# Tuning a nanobody against a *Methanosphaera* pseudomurein-binding protein

The surface this nanobody covers is mostly helical, with loops at its edges and a mixture of aliphatic, polar and charged side chains. It belongs to a pseudomurein-binding protein from *Methanosphaera*, and the sequence used may represent a single domain. Nothing here has been measured: all structures and effects on binding are computed.

Target: MKIKKRIKAKLTKNEYRSIVDKVIQYNQRHGKLPTYITFEDEKIYKNEYMEAIEYANKFILENGRNPEKVVIYEKKHNH

Starting nanobody: QVQLVESGGGLVQPGGSLRLSCAASGFSISNYSMSWVRQAPGEGFEWVSSIDSDGTTRDGDSAKGRFTTSRDDAKNTLYLQMSNLQPEDTGVYYCATYKYLEGLWVIYSWGQGTQVTVSS

Co-folded model of the target and the binder:
Amino acid sequence: MKIKKRIKAKLTKNEYRSIVDKVIQYNQRHGKLPTYITFEDEKIYKNEYMEAIEYANKFILENGRNPEKVVIYEKKHNH
Amino acid sequence: QVQLVESGGGLVQPGGSLRLSCAASGFSISNYSMSWVRQAPGEGFEWVSSIDSDGTTRDGDSAKGRFTTSRDDAKNTLYLQMSNLQPEDTGVYYCATYKYLEGLWVIYSWGQGTQVTVSS
Repeated sequence: MKIKKRIKAKLTKNEYRSIVDKVIQYNQRHGKLPTYITFEDEKIYKNEYMEAIEYANKFILENGRNPEKVVIYEKKHNH
Repeated sequence: QVQLVESGGGLVQPGGSLRLSCAASGFSISNYSMSWVRQAPGEGFEWVSSIDSDGTTRDGDSAKGRFTTSRDDAKNTLYLQMSNLQPEDTGVYYCATYKYLEGLWVIYSWGQGTQVTVSS
């Protein structure tokens, strides 16, 4: 049985870039990926932002353009 | 606003040469790896070459011996010097900036593309 995915956030292109910037900056400073990052008082956990980045990469490689929106789906398994 | 703009494409005869440029704005390329990727009509994307932030290059099979990738971080620009072009090199050439983070590839920005046509 497929479980309906819950949407945690819908990101514009600029908001997605802001999230990616936070992940990159954390990695540069600490040498590892953050367990989560904060966006508009929400915690976006590693498995959540990794999925969003994979979506964006795939979109670009399939369509030859940057996505206008990137959706963050909630994952309730890991804290 | 983050943007990559490619230029230098055009129509060239087989055996000819072209130099492509990719100008970045809204961010500095100095901390990123960069790639050239091309797409022939009706085909998927083909990796052409990459250059790391330290200047180390990696070439795809189609580029070896014919294309040279370079970067000028002071000008915020990526270059592709192409020689001995053949009809199979025809396509839209895109530049991309990316980072590799603990097994996670991140495409940070993707360019608008420049058309290269090799035809007699």

Residues are numbered sequentially along each chain, without an antibody numbering scheme. The binder's CDR3 loop lies across target residues including Val20, Ile24, Ile53 and Asn57, while its framework residues Phe45 and Trp110 meet target Leu61 and Gly64. Each step makes replacements in the binder and compares the variant with the parent, the best design up to that point.

## 1. Asn31→Asp

Asn31→Asp is predicted to leave binding essentially unchanged. This CDR1 residue only grazes target Gln28, whether as an amide or as an acid, so the new charge probably has little to act on. The parent stays.

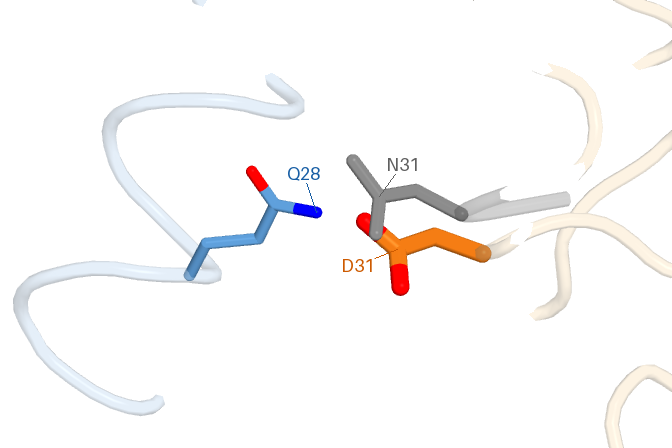
Asn31→Asp beside target Gln28, with the old side chain gray, the new one orange and target residues blue. Each close-up shows one of several predicted models, with close polar atoms joined by dashes; the description keeps to bonds found in a majority of the models.

## 2. Glu102→Ile

Glu102→Ile is predicted to stabilize the complex. In CDR3, the glutamate rests against target Lys32 and Leu33, hydrogen-bonds to the Leu33 backbone and forms a salt bridge with Lys46. Isoleucine gives these up and merely brushes target Asn27, Gly31 and Leu33, so local contacts do not explain the gain.

Elsewhere, binder Trp105 now packs against target Leu61, and binder Ser109 hydrogen-bonds to target Arg17. The loop may settle better without the glutamate, whose polar bonds must also pay for displacing water. This variant becomes the parent.

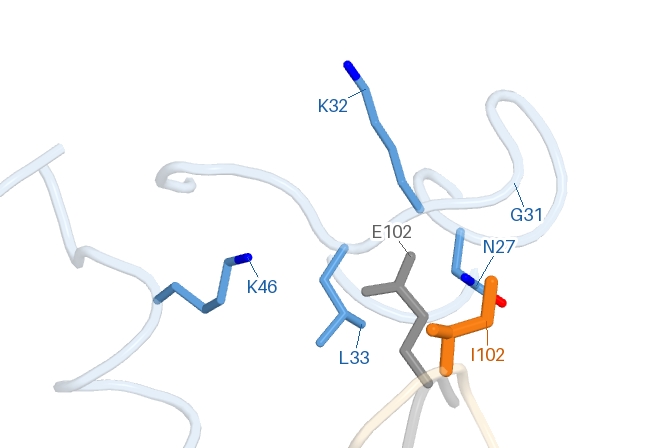
Glu102→Ile with target Asn27, Gly31, Lys32, Leu33 and Lys46.

## 3. Ile102→Val/Val106→Thr/Ser109→Ala

The modelled interaction gets weaker with Ile102→Val/Val106→Thr/Ser109→Ala. Val102 keeps the same light contacts as isoleucine. Thr106, which has a hydroxyl in place of a methyl, retains target Val20 but loses Ile53, and Ala109 cannot make serine's hydrogen bond to target Arg17. Either loss could outweigh the new packing of binder Tyr108 on target Ile24. The variant is set aside.

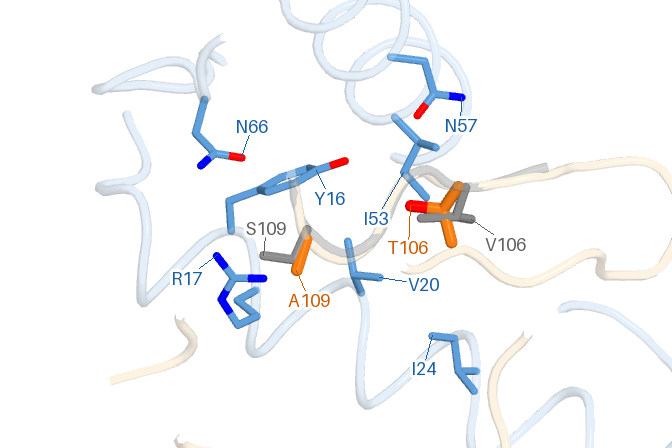
Val106→Thr and Ser109→Ala with target residues including Arg17, Val20 and Ile53.

## 4. Asn31→Ser/Tyr108→Phe/Ser109→Phe

Asn31→Ser/Tyr108→Phe/Ser109→Phe is predicted to be severely damaging, and no reliable bound structure emerges. In the parent, Tyr108 packs against target Val20 and Asp21 and hydrogen-bonds to Asp21, while Ser109 bonds to target Arg17. Phenylalanine removes both hydroxyls and adds considerable bulk at 109. These are plausible causes that this step cannot separate. The parent is retained.

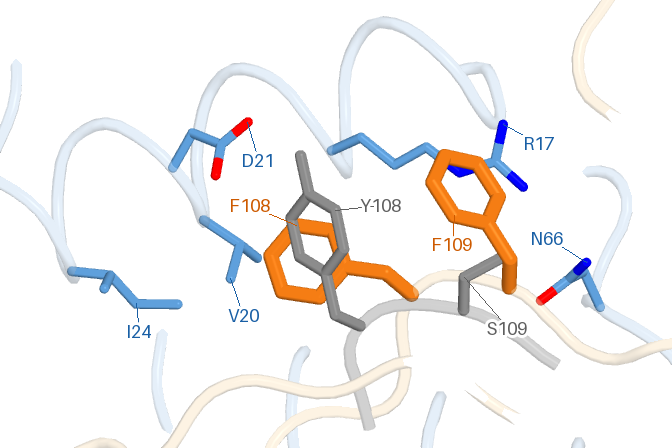
Tyr108→Phe and Ser109→Phe with target residues including Arg17, Val20 and Asp21.

## 5. Gly103→Ala

Gly103→Ala is predicted to be tolerated, with no clear gain. Both residues make only glancing contact with target Met50. CDR3 apparently has room for a methyl group here but little use for it, and glycine is kept.

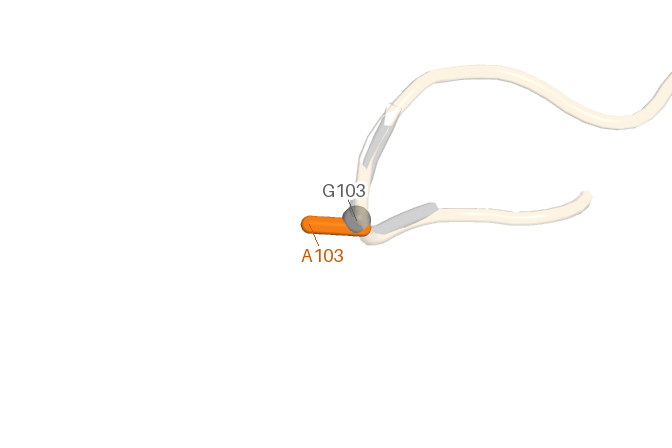
Gly103→Ala, with no target residue near enough to be drawn.

## 6. Asn31→Lys/Leu101→Tyr/Leu104→Asn

Asn31→Lys/Leu101→Tyr/Leu104→Asn brings a large predicted loss, leaving the binder without a dependable placement. The parent's Leu101 lies against target Ile24, Asn27 and Leu33, and its Leu104 against Leu33, Met50 and Ile53. Tyrosine may be too large for the first site and asparagine too polar for the second, although neither replacement is tested alone. The parent stands.

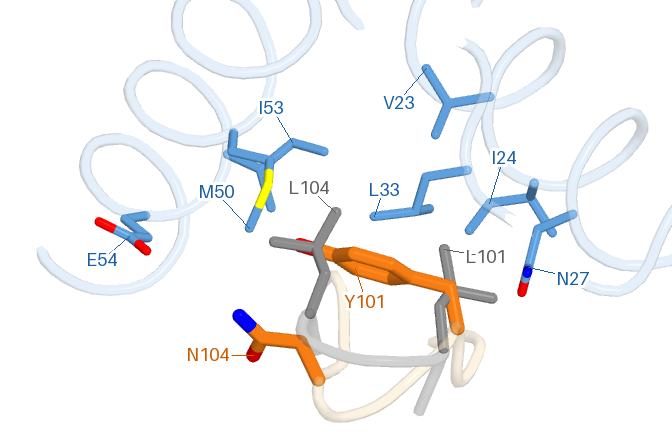
Leu101→Tyr and Leu104→Asn with target residues including Ile24, Leu33, Met50 and Ile53.

## 7. Leu101→Glu/Ile102→Phe/Tyr108→Leu

Leu101→Glu/Ile102→Phe/Tyr108→Leu is predicted to destabilize the complex greatly. With no trustworthy model of the bound variant, the explanation must come from the parent. Glu101 would bring a charge against hydrophobic target Ile24 and Leu33, Phe102 enlarges a peripheral residue, and Leu108 cannot hydrogen-bond to target Asp21. Any of these might contribute, and none is carried forward.

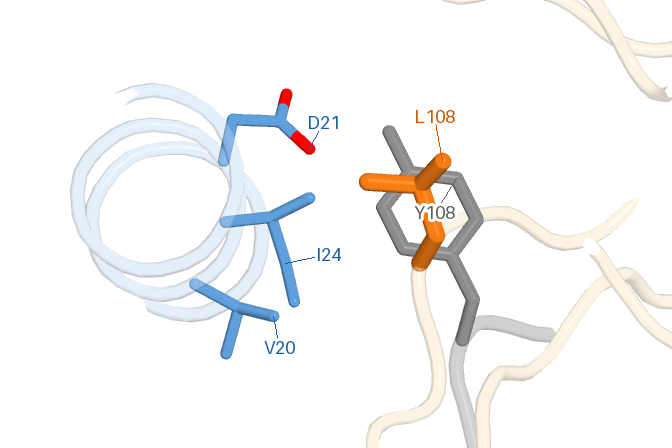
Tyr108→Leu with target Val20, Asp21 and Ile24.

## 8. Val106→Ser

With Val106→Ser, the nanobody is predicted to bind far more weakly and has no well-defined position on the target. Valine packs against target Val20 and Ile53, whereas serine is smaller and polar. Because this replacement stands alone, it suggests that nonpolar packing at 106 is central to the interface. Valine stays.

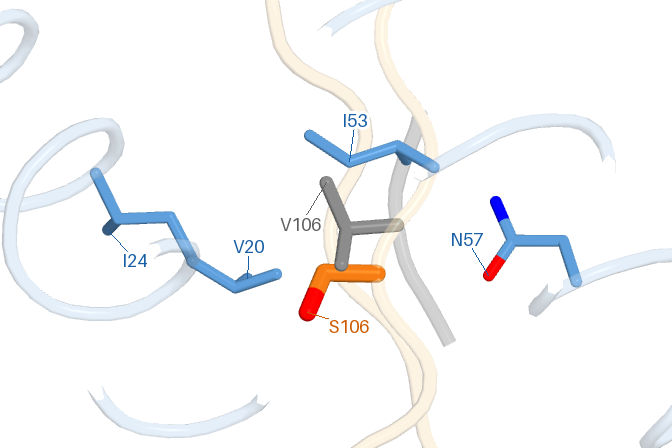
Val106→Ser with target Val20, Ile24, Ile53 and Asn57.

## 9. Val106→Glu

Val106→Glu gives a large predicted loss, again without a credible complex. Glutamate is longer than valine, so simply restoring bulk does not rescue the site. Target Val20 and Ile53 offer a carboxylate nothing in exchange for its lost water, which suggests that the position needs hydrophobic character. The parent is unchanged.

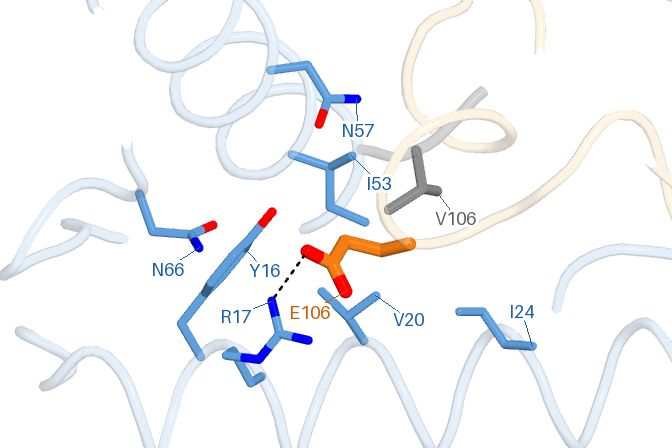
Val106→Glu with target residues including Val20, Ile24 and Ile53.

## 10. Leu101→Pro/Val106→Thr/Ser109→Gly

The modelled interaction gets much weaker with Leu101→Pro/Val106→Thr/Ser109→Gly, and the binding arrangement becomes uncertain. Proline restricts the backbone and lacks leucine's reach toward target Ile24 and Leu33. Threonine adds polarity beside target Val20, and glycine cannot keep the side-chain bond to target Arg17. Step 3 still yields a complex with Thr106, so the other replacements probably add to the damage. The variant is dropped.

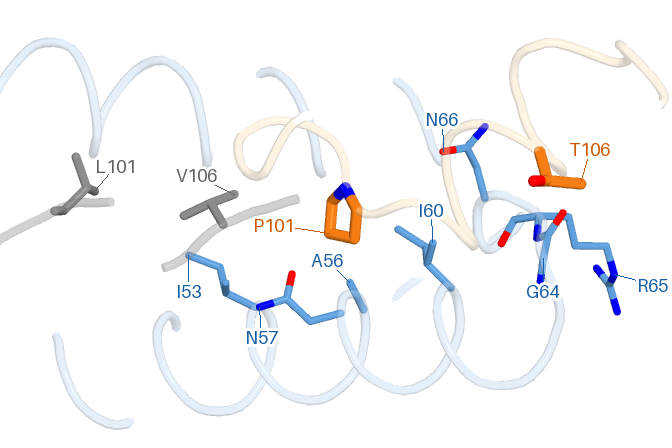
Leu101→Pro and Val106→Thr laid onto the parent's pose, with target residues including Ile53, Asn57 and Ile60.

## 11. Tyr108→Leu

On its own, Tyr108→Leu is predicted to be highly damaging. Leucine packs against target Arg17 and Ile24, but tyrosine's packing on Val20 and Asp21 and its hydrogen bond to Asp21 disappear. Binder Phe45 also loses its packing on target Leu61, hinting at a wider shift.

Tyrosine appears to suit this spot by pairing a broad ring with a hydrogen-bond donor, and its removal could be enough to explain step 7. Tyr108 is kept.

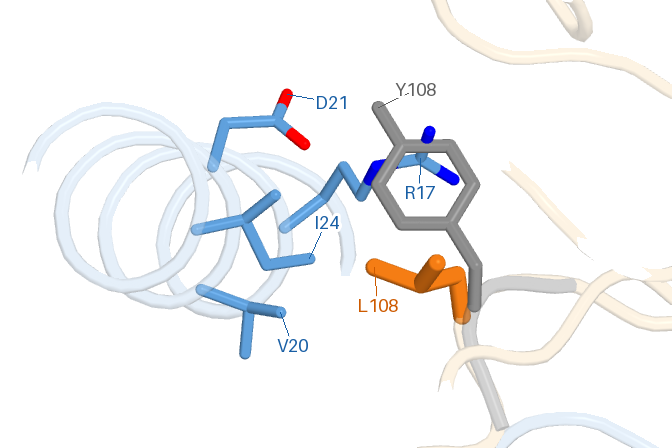
Tyr108→Leu with target Arg17, Val20, Asp21 and Ile24.

## 12. Tyr32→Ser/Gly103→Trp/Leu104→Met

Tyr32→Ser/Gly103→Trp/Leu104→Met is predicted to destabilize the complex sharply, and no convincing bound structure is found. In the parent, Tyr32 of CDR1 just reaches target Asp21 and Ile24. Removing its ring, crowding position 103 with tryptophan, or exchanging branched Leu104 for flexible methionine against target Leu33, Met50 and Ile53 could each be responsible. The parent remains.

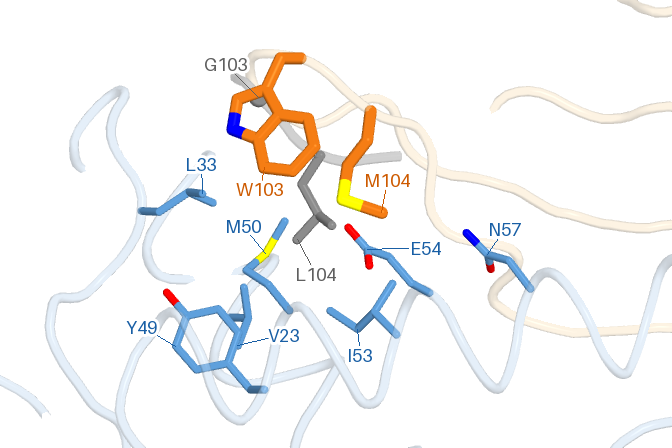
Leu104→Met and Gly103→Trp with target residues including Leu33, Met50 and Ile53.

## 13. Asn31→Ser

Asn31→Ser is predicted to be neutral. Like asparagine, serine only skims target Gln28. This result points to the replacements at 108 and 109 as the likely source of the loss in step 4. Asn31 is retained.

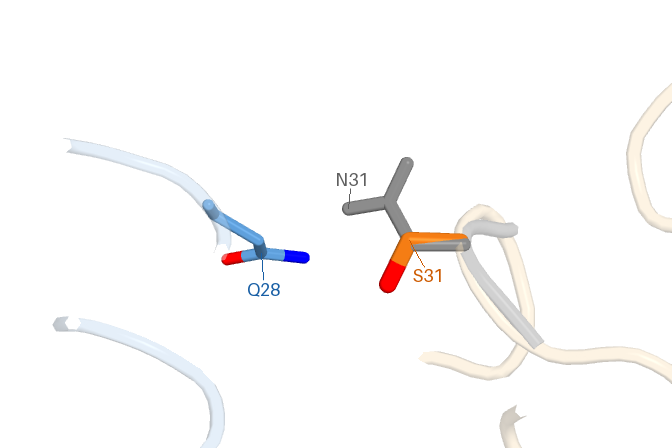
Asn31→Ser beside target Gln28.

## 14. Tyr32→Phe/Ser53→Glu/Val106→Ile

With Tyr32→Phe/Ser53→Glu/Val106→Ile, the nanobody is predicted to bind more tightly. Ile106 keeps valine's contacts with target Val20 and Ile53 and extends to Ile24. Phe32 stays in light contact with target Ile24 but no longer reaches Asp21, and binder position 53, in CDR2, has no persistent target contact before or after.

Fuller hydrophobic packing at 106 would fit the losses seen with polar residues there, but the gain belongs to the replacements as a group. All are carried into the new parent.

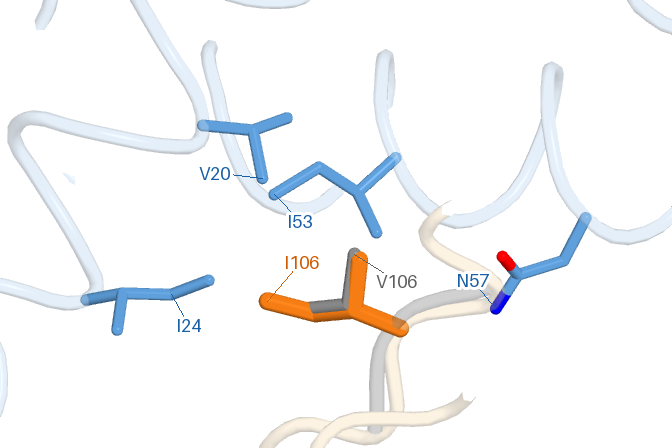
Val106→Ile with target Val20, Ile24, Ile53 and Asn57.

## 15. Met34→Gln/Arg58→Asp/Trp105→Thr

Met34→Gln/Arg58→Asp/Trp105→Thr produces no clear predicted gain or loss. Binder positions 34, in CDR1, and 58, in CDR2, have no lasting contact with the target. Thr105 gives up tryptophan's packing on target Asn57 and Leu61 but preserves the backbone hydrogen bond to Asn57, suggesting that the main chain matters more than the ring here. The parent is kept.

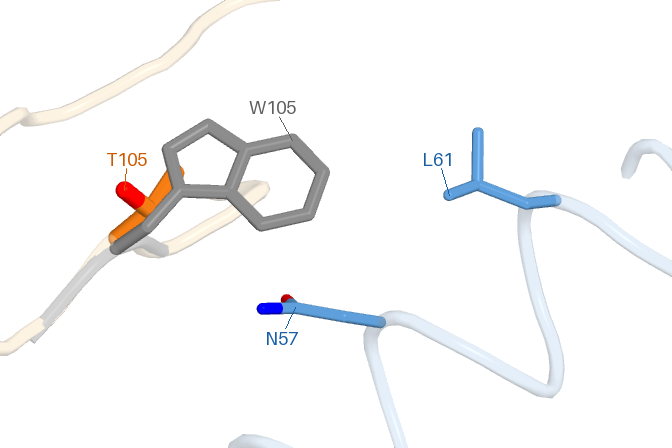
Trp105→Thr with target Asn57 and Leu61.

## 16. Ser33→Thr

Ser33→Thr leaves the modelled interaction about as strong as before. Neither side chain at this CDR1 position consistently meets the target, so the added methyl probably has nothing to contribute. Serine stays.

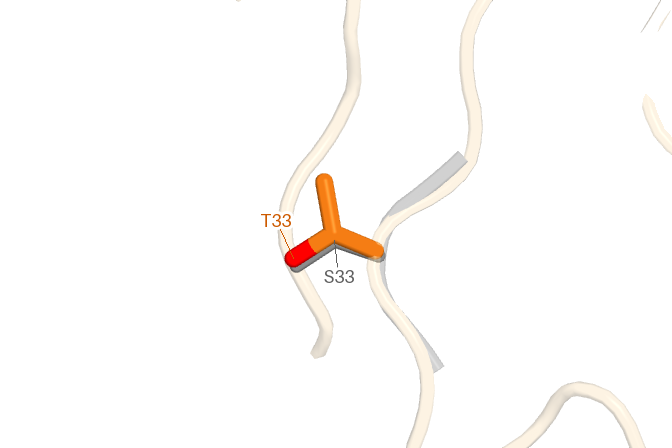
Ser33→Thr, with no target residue close enough to be drawn.

## What the target wants from a binder

The best design comes from step 14 and carries Tyr32→Phe/Ser53→Glu/Glu102→Ile/Val106→Ile. It is predicted to bind more tightly than the starting nanobody, with a confidently modelled interface.

Final nanobody: QVQLVESGGGLVQPGGSLRLSCAASGFSISNFSMSWVRQAPGEGFEWVSSIDEDGTTRDGDSAKGRFTTSRDDAKNTLYLQMSNLQPEDTGVYYCATYKYLIGLWIIYSWGQGTQVTVSS

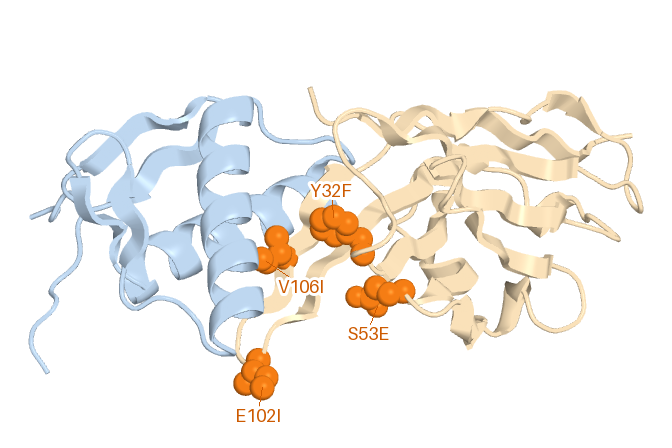
The final complex, with the target pale blue, the binder pale orange and side chains that differ from the start as orange spheres.

The predictions favor a CDR3 that lays aliphatic side chains on the target's hydrophobic helical surface. Binder position 106 is best served by isoleucine or valine against target Val20 and Ile53, and position 108 by tyrosine, which packs on the helix and hydrogen-bonds to target Asp21. Leucines at binder positions 101 and 104 cover target Ile24, Leu33, Met50 and Ile53 and appear worth keeping, though they are replaced only in combinations. At 102, isoleucine is favored over glutamate despite the lost salt bridge.

Backbone hydrogen bonds from binder positions 105 and 107 to target Asn57 accompany this packing. Binder Ile107, Phe45 and Trp110 extend the interface over target Ile60, Leu61 and Gly64, although their side-chain preferences are untested.

Modest changes at binder positions 31, 33 and 103 offer little predicted benefit. The predictions argue most clearly against polar or charged residues at 106 and against trading away Tyr108, and more tentatively against polarity, extra bulk or proline in place of the CDR3 leucines.